Design review: a 92-residue minibinder against the DUF4224 domain-containing protein from Comamonas

The target was a DUF4224 domain-containing protein from Comamonas, a family whose name marks it as a domain of unknown function. The sequence used may be only one domain of the full protein.

Target sequence: MSTFLTPDEIKELTGIARGKAGKTREMLQAATLRTMKIPFFLNAVGRPIVTRHSIEGQAIQEDSTETWEPAFSHG

Starting binder sequence: MSVKEHLLIVKLNLENIRDLLKSKGKGKLARLMAEHIVKDNEKIAKKYPKYKKDIDIGSASMENDIKAAEKGLPSDGMAEAIALLAALAAAQ

Modelled complex:
Amino acid sequence: MSTFLTPDEIKELTGIARGKAGKTREMLQAATLRTMKIPFFLNAVGRPIVTRHSIEGQAIQEDSTETWEPAFSHG
Amino acid sequence: MSVKEHLLIVKLNLENIRDLLKSKGKGKLARLMAEHIVKDNEKIAKKYPKYKKDIDIGSASMENDIKAAEKGLPSDGMAEAIALLAALAAAQ
């Protein structure tokens, strides 16, 4: 199982398959990830990279074993 | 890809780590991401040697903030690096 989502998984996650109106697909995908509050970074060629941990972290955060952190009230 | 676009990648990644560190308990994820970001920053710095010091400042401030967050200390030390990269990108 790969650490990072594939380009196809990023497409499915964001719903962005191509660029529009002078913005590249990657720019639109990054903007959507930011709106979804999914952690990501851009690699050296500008492609958004998302860890599987951040997706599983939404589900894992509900069932998390890391309960010492008082961050629950902030979301 | 232009030098401006590469400098904006470096800046955006610092902003993303800064935003992630605002949430408690995200230090491990931030460190995983930062390990890759630093390697990408090194690639960009090799491509644009005249910006290497500025990119390295960004990488160092990111690392310092992750270390601070891991210790439960304030982790808001990237603002100057982000502003520097923004200004450099704007100047092209």
């Amino acid at each position: 199982m790969s650490t990072f989502l594939t380009p196809d998984e990023i497409k499915e996650l964001t719903g962005i398959a191509r660029g529009k109106a002078g913005k590249t697909r990657e720019m639109l995908q990054a903007a959507t990830l930011r709106t979804m509050k999914i952690p990501f970074f851009l690699n050296a060629v500008g492609r958004p990279i998302v860890t599987r941990h951040s997706i599983e972290g939404q589900a894992i955060q509900e069932d998390s074993t890391e309960t010492w952190e008082p961050a629950f009230s902030h979301g | 890809m232009s030098v401006k676009e590469h400098l904006l990648i470096v800046k955006l990644n610092l902003e993303n780590i800064r935003d992630l560190l605002k949430s408690k308990g995200k230090g491990k994820l931030a460190r995983l991401m930062a390990e890759h970001i630093v390697k990408d920053n090194e690639k960009i710095a090799k491509k644009y040697p005249k910006y290497k010091k500025d990119i390295d400042i960004g990488s160092a401030s990111m690392e310092n903030d992750i270390k601070a967050a891991e210790k439960g200390l304030p982790s808001d030390g990237m603002a100057e690096a982000i502003a520097l990269l923004a200004a450099l990108a704007a100047a092209q």

Every structure and every change in binding described here was computed, not measured at the bench.

The site was mostly greasy. On the target, Phe41, Leu42, Asn43, Gly46 and Ile49 lay in strands, Phe4, Pro39, Phe40, Ala44, Val45 and Thr51 in loops, and Arg34 and Ser54 in helices. The starting binder met this surface with its first two helices. From helix 1, Ile9 and Leu12 covered target Leu42, while the side chains of Asn13 and Asn16 hydrogen-bonded to the backbone of target Leu42 and Phe40; Asn16 also bonded to target Arg34. From helix 2, Met33, His36 and Ile37 sat against the target's phenylalanines, and Asp40 and Ile44 lay near target Ala44. Lys28 formed a salt bridge with target Glu66, at the edge of the site. This starting design was the first incumbent, and each mutant below was compared with the incumbent of its moment.

1. The first mutant carried two swaps in helix 1: tyrosine in place of His6 and threonine in place of Ile9. The predicted call was reduced binding, so the starting design stayed the incumbent. His6 had only grazed target Ala44, and Tyr6 did no more. Ile9 had rested on target Leu42 and Gly46; Thr9 kept Leu42 but lost Gly46, although binder Met1 picked up that glycine. A smaller, more polar side chain probably suited this greasy patch less well, but the pair alone could not say which swap mattered.

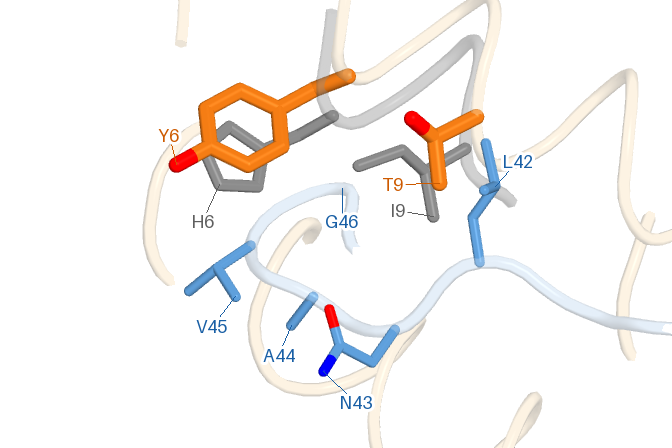
Close-up of threonine in place of Ile9 and tyrosine in place of His6, with the old side chains gray, the new ones orange, and target residues Leu42, Asn43, Ala44, Val45 and Gly46 blue. Here and below, any dashes link polar atoms that lie close in one sampled model; only those that persist from model to model count as bonds in the text.

2. Next came tyrosine in place of Asn16, in the middle of helix 1. Predicted binding by this mutant trailed the incumbent's by a wide margin, and the swap was dropped. The Asn16 side chain had hydrogen-bonded to target Arg34 and to the backbone of target Phe40, and had also touched Phe40 itself. The model could not place Tyr16 with any certainty, so no replacement contacts can be described. The likely cost was the loss of a compact polar group that had served two partners at once.

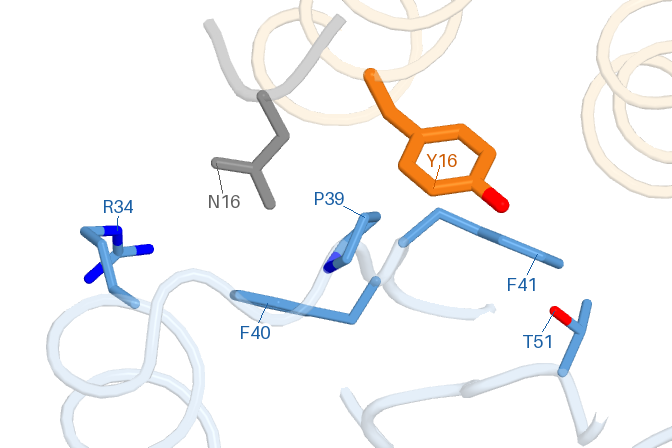
Close-up of tyrosine in place of Asn16, with target residues Arg34, Pro39, Phe40, Phe41 and Thr51.

3. Isoleucine in place of Met33, in helix 2, was predicted to reduce affinity for the target greatly. The incumbent was unchanged. Met33 had lain against both target Phe40 and Phe41, whereas Ile33 kept only Phe41. The shorter side chain may simply have covered too little of this aromatic pair.

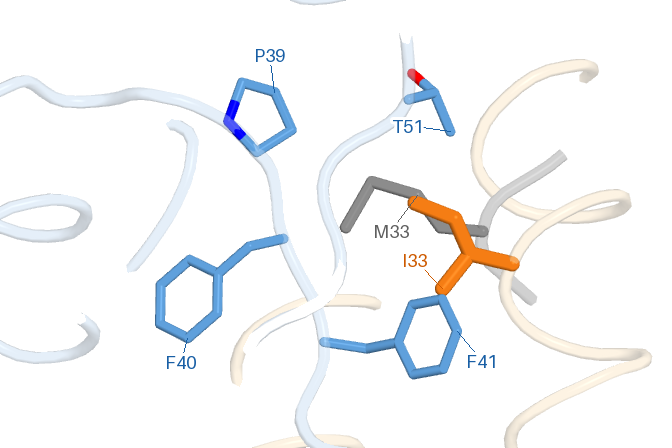
Close-up of isoleucine in place of Met33, with target residues Pro39, Phe40, Phe41 and Thr51.

4. Threonine in place of Ile9 was then tried on its own. The binder ended up binding worse by prediction, and the swap was not kept. Thr9 again held target Leu42 and gave up Gly46. Binder Met1 gained Gly46 and Leu29 gained target His53, yet these additions did not rescue the mutant. With His6 left alone, the result showed that the change at position 9 was enough to do harm, plausibly through lost greasy contact.

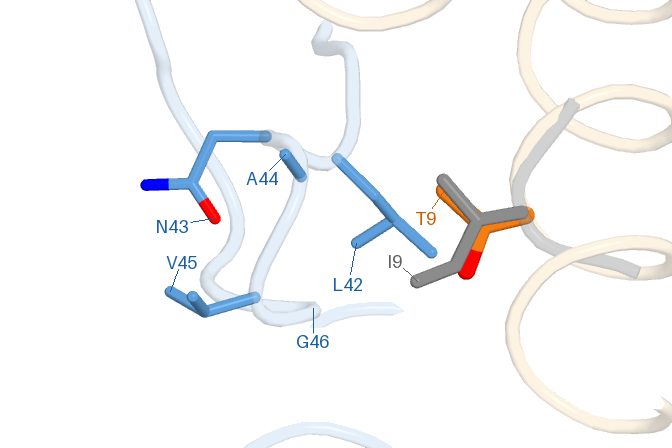
Close-up of threonine in place of Ile9, with target residues Leu42, Asn43, Ala44, Val45 and Gly46.

5. Glutamate in place of Leu12, in helix 1, gave a binder that roughly matched the incumbent in predicted binding, so the starting design was retained. Leu12 had sat on target Phe40 and Leu42. Glu12 kept Leu42, lost Phe40 and formed a salt bridge with target Arg34. Opposite charges suit each other, and that gain may have roughly paid for the lost greasy contact.

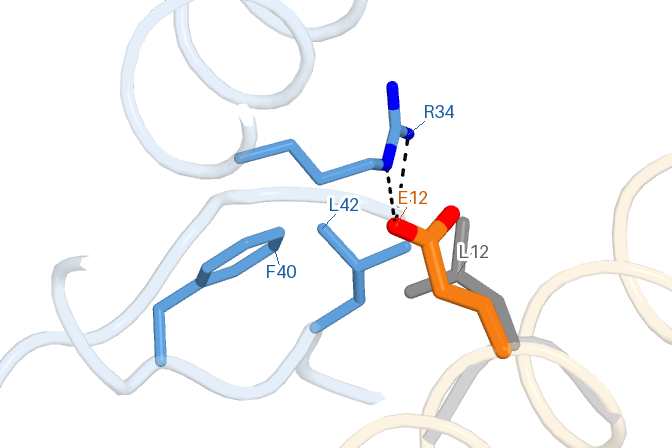
Close-up of glutamate in place of Leu12, with target residues Arg34, Phe40 and Leu42.

6. Two helix 2 swaps were made together: leucine in place of Met33 and tryptophan in place of Ile37. With both introduced, the predicted interaction weakened severely, and neither was carried forward. On paper little was missing. Leu33 touched target Pro39, Phe40 and Phe41, Trp37 still met Phe41, and binder His6 gained a hydrogen bond to the backbone of target Ala44. But the binder shifted on the target, and Leu29 lost Thr51. The bulk of tryptophan may have forced that movement, though the two swaps were never separated.

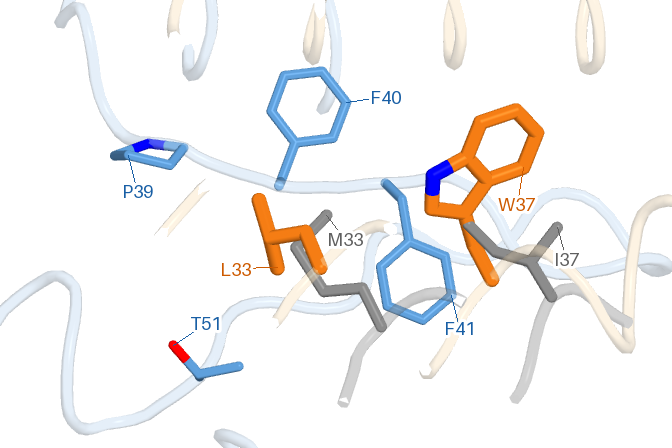
Close-up of leucine in place of Met33 and tryptophan in place of Ile37, with target residues Pro39, Phe40, Phe41 and Thr51.

7. Position 9 was revisited with methionine in place of Ile9. The predicted call was again reduced binding, and Ile9 remained in the incumbent. Met9 kept both of isoleucine's partners, target Leu42 and Gly46, and added Ala44. The contacts therefore do not explain the loss; they show only that touching more residues was not sufficient here.

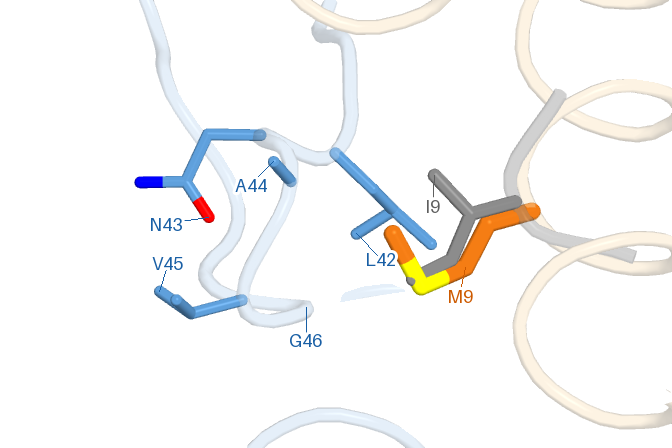
Close-up of methionine in place of Ile9, with target residues Leu42, Asn43, Ala44, Val45 and Gly46.

8. Another helix 1 pair followed: alanine in place of Leu12 and methionine in place of Leu20. Predicted binding by this mutant resembled that of the incumbent, which kept its place. Ala12 was too short for more than a glancing approach to target Arg34 and Leu42, and the contact with Phe40 was gone. Met20 stayed on target Pro39, as Leu20 had, and binder Met33 reached Pro39 as well. Leucine's bulk at position 12 may have contributed little, although a compensating effect from Met20 could not be excluded.

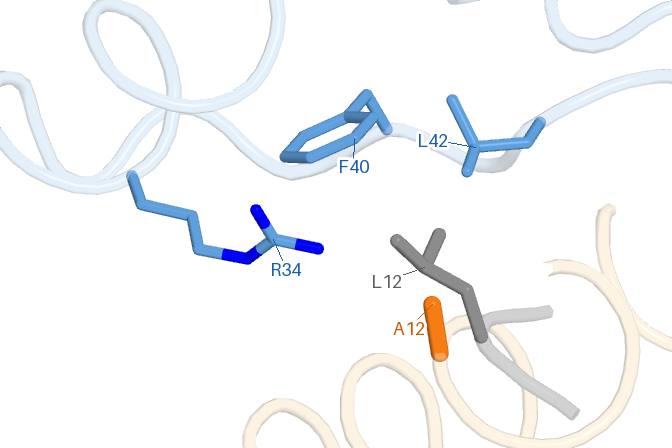
Close-up of alanine in place of Leu12, with target residues Arg34, Phe40 and Leu42.

9. This mutant combined tyrosine in place of Ile9, in helix 1, with glutamate in place of Lys28, in helix 2. Together they were predicted to reduce affinity for the target drastically, and the incumbent stood. Ile9 had covered target Leu42 and Gly46, and Lys28 had paired with target Glu66. Neither new side chain was placed reliably. Putting a negative charge where a lysine had faced Glu66 would be expected to hurt, but a large ring at position 9 could have done so too, and the blame cannot be divided.

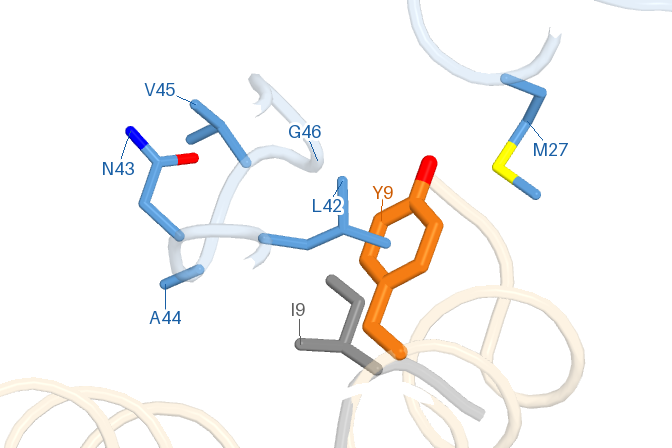
Close-up of tyrosine in place of Ile9, with target residues Met27, Leu42, Asn43, Ala44, Val45 and Gly46.

10. With phenylalanine in place of His6, in helix 1, the binder was predicted to bind about as well as before, and the swap was not adopted. His6 had made only marginal contact with target Ala44, and so did Phe6. A side chain this loosely engaged probably had little influence on binding.

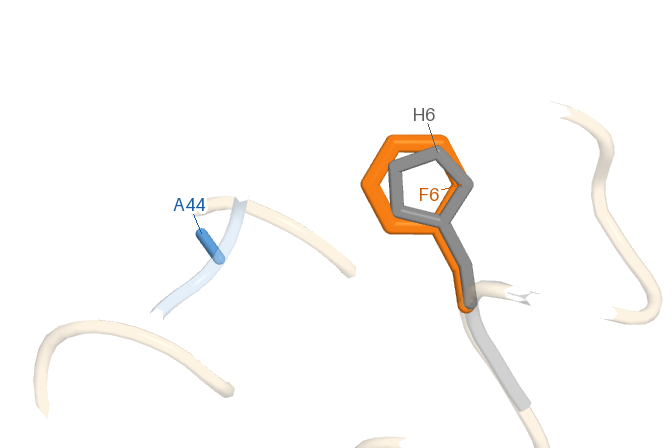
Close-up of phenylalanine in place of His6, with target residue Ala44.

11. Glutamate in place of Met1, in the loop leading into helix 1, produced a binder that underperformed the incumbent in predicted binding. Methionine was retained. Met1 had rested on target Val45; Glu1 held no lasting contact with the target. A charged side chain had little reason to settle against valine, which likely accounts for the loss.

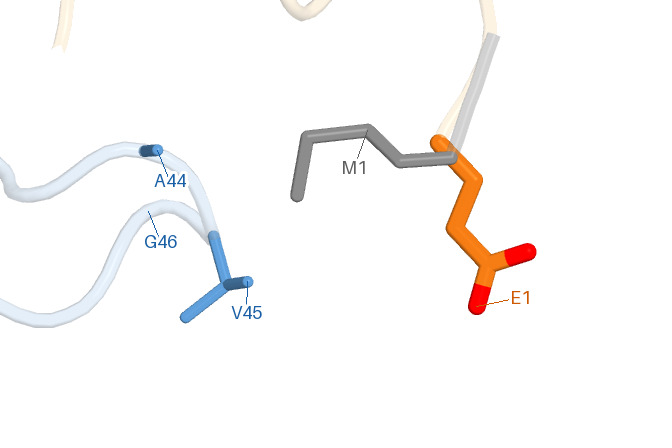
Close-up of glutamate in place of Met1, with target residues Ala44, Val45 and Gly46.

12. Two swaps came together here: threonine in place of Leu12, in helix 1, and valine in place of Ile66, in helix 3. Once they were introduced, the predicted interaction strengthened, and this mutant became the new incumbent. Thr12 kept target Leu42 but no longer touched Phe40. Position 66 made no steady contact with the target before or after. The contacts do not explain the gain, and no mutant tested either swap alone, so the credit stays shared.

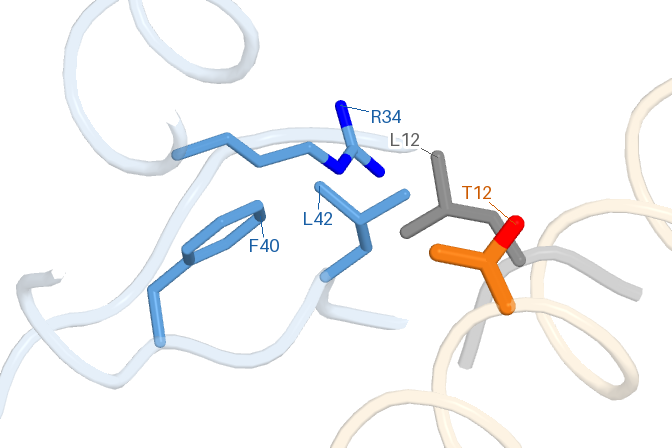
Close-up of threonine in place of Leu12, with target residues Arg34, Phe40 and Leu42.

13. On that new background, glutamate replaced Asp40 in helix 2. The predicted call was enhanced binding, and Glu40 was carried forward. Asp40 had lain against target Asn43 and Ala44. Glu40 kept Asn43, and its side chain gained a hydrogen bond to the backbone of Ala44. The binder also shifted, bringing Lys43 against Ala44. The same charge on a longer side chain probably made the new hydrogen bond possible.

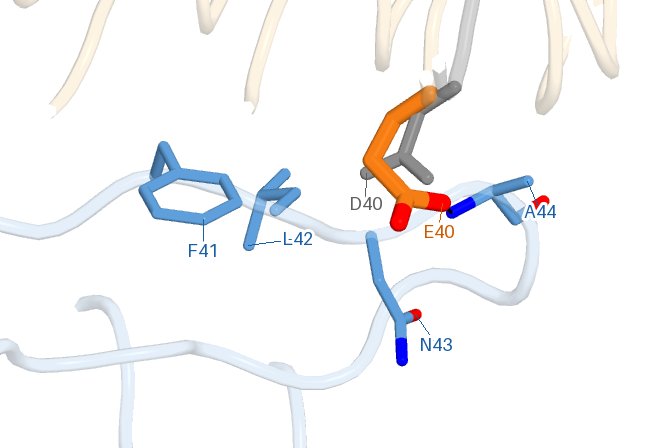
Close-up of glutamate in place of Asp40, with target residues Phe41, Leu42, Asn43 and Ala44.

14. The same position was then given threonine in place of Glu40. Predicted binding trailed that of the incumbent, so Glu40 stayed. Thr40 still touched target Asn43 and Ala44 but lost the hydrogen bond to the Ala44 backbone. Farther along, binder Met33 let go of target Pro39 and Phe40. The shorter, uncharged side chain was probably a poor stand-in for glutamate's polar reach.

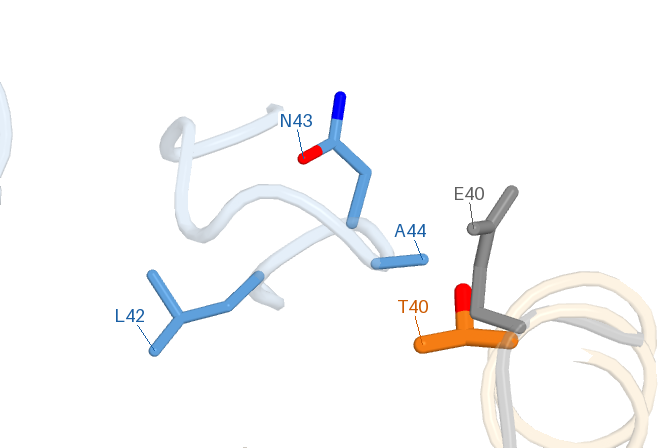
Close-up of threonine in place of Glu40, the old binder laid onto the new pose, with target residues Leu42, Asn43 and Ala44.

15. Phenylalanine in place of Thr12, in helix 1, was predicted to reduce affinity for the target heavily, and threonine was kept. Phe12 still touched target Leu42, as Thr12 had, but the whole binder moved. A large aromatic ring was probably too bulky for this position.

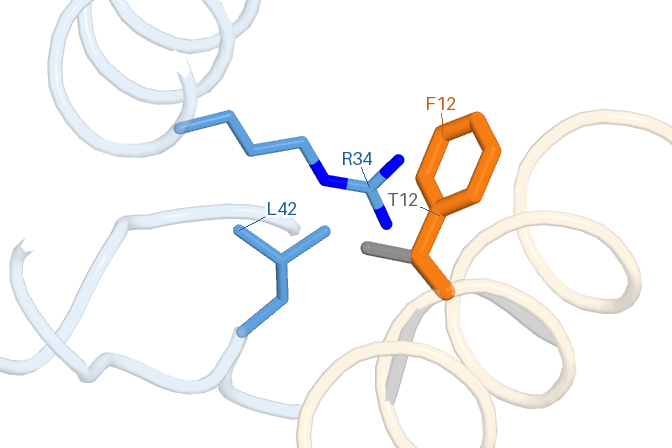
Close-up of phenylalanine in place of Thr12, the old binder laid onto the new pose, with target residues Arg34 and Leu42.

16. The last mutant had phenylalanine in place of Met33, in helix 2. By prediction the binder ended up binding better, and it replaced the incumbent. Phe33 met the same three target residues as Met33 had by then: Pro39, Phe40 and Phe41. The binder shifted, Glu40 added packing against Ala44, and contacts from Leu29 to Ser54 and from Leu32 to Thr51 were lost. An aromatic side chain may have suited the target's two phenylalanines better than methionine did.

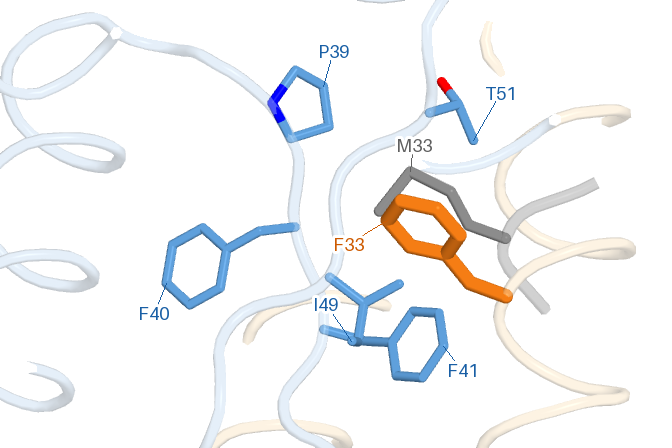
Close-up of phenylalanine in place of Met33, with target residues Pro39, Phe40, Phe41, Ile49 and Thr51.

That mutant was the overall best, and its predicted binding was far better than the starting design's. It carried Thr12, Phe33, Glu40 and Val66.

Final binder sequence: MSVKEHLLIVKTNLENIRDLLKSKGKGKLARLFAEHIVKENEKIAKKYPKYKKDIDIGSASMENDVKAAEKGLPSDGMAEAIALLAALAAAQ

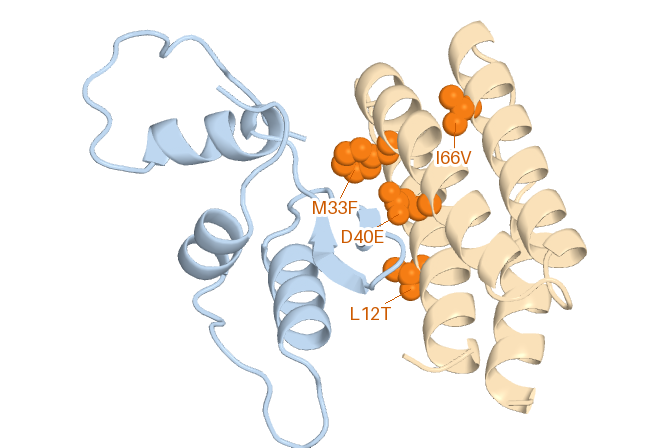
The whole final complex, with the target pale blue, the binder pale orange, and the side chains that differ from the start shown as orange spheres.

What this target wanted from a binder, as far as the predictions go, was a greasy surface with a few well-placed polar groups. At position 33, facing target Pro39, Phe40 and Phe41, they favored phenylalanine over methionine; isoleucine did badly, and leucine did badly alongside Trp37. At position 9, over Leu42 and Gly46, they favored keeping isoleucine: threonine and methionine each fell short alone, and tyrosine failed in a pair. Met1 was worth keeping greasy against Val45.

Polar groups paid off where they had a definite partner. Asn16 was best left alone, since it served both Arg34 and the Phe40 backbone. Position 40 favored glutamate, which reached the Ala44 backbone, over aspartate or threonine. Position 12 tolerated glutamate, and alanine alongside Met20; threonine belonged to a winning pair, while phenylalanine was strongly disfavored. Position 6 seemed to matter little.

Asn13, His36 and Ile44 also touched the target in the final model but were never varied, so their contacts are the only guide. The predictions advise against large aromatic rings at positions 12 and 16, and against judging a swap by its number of contacts alone.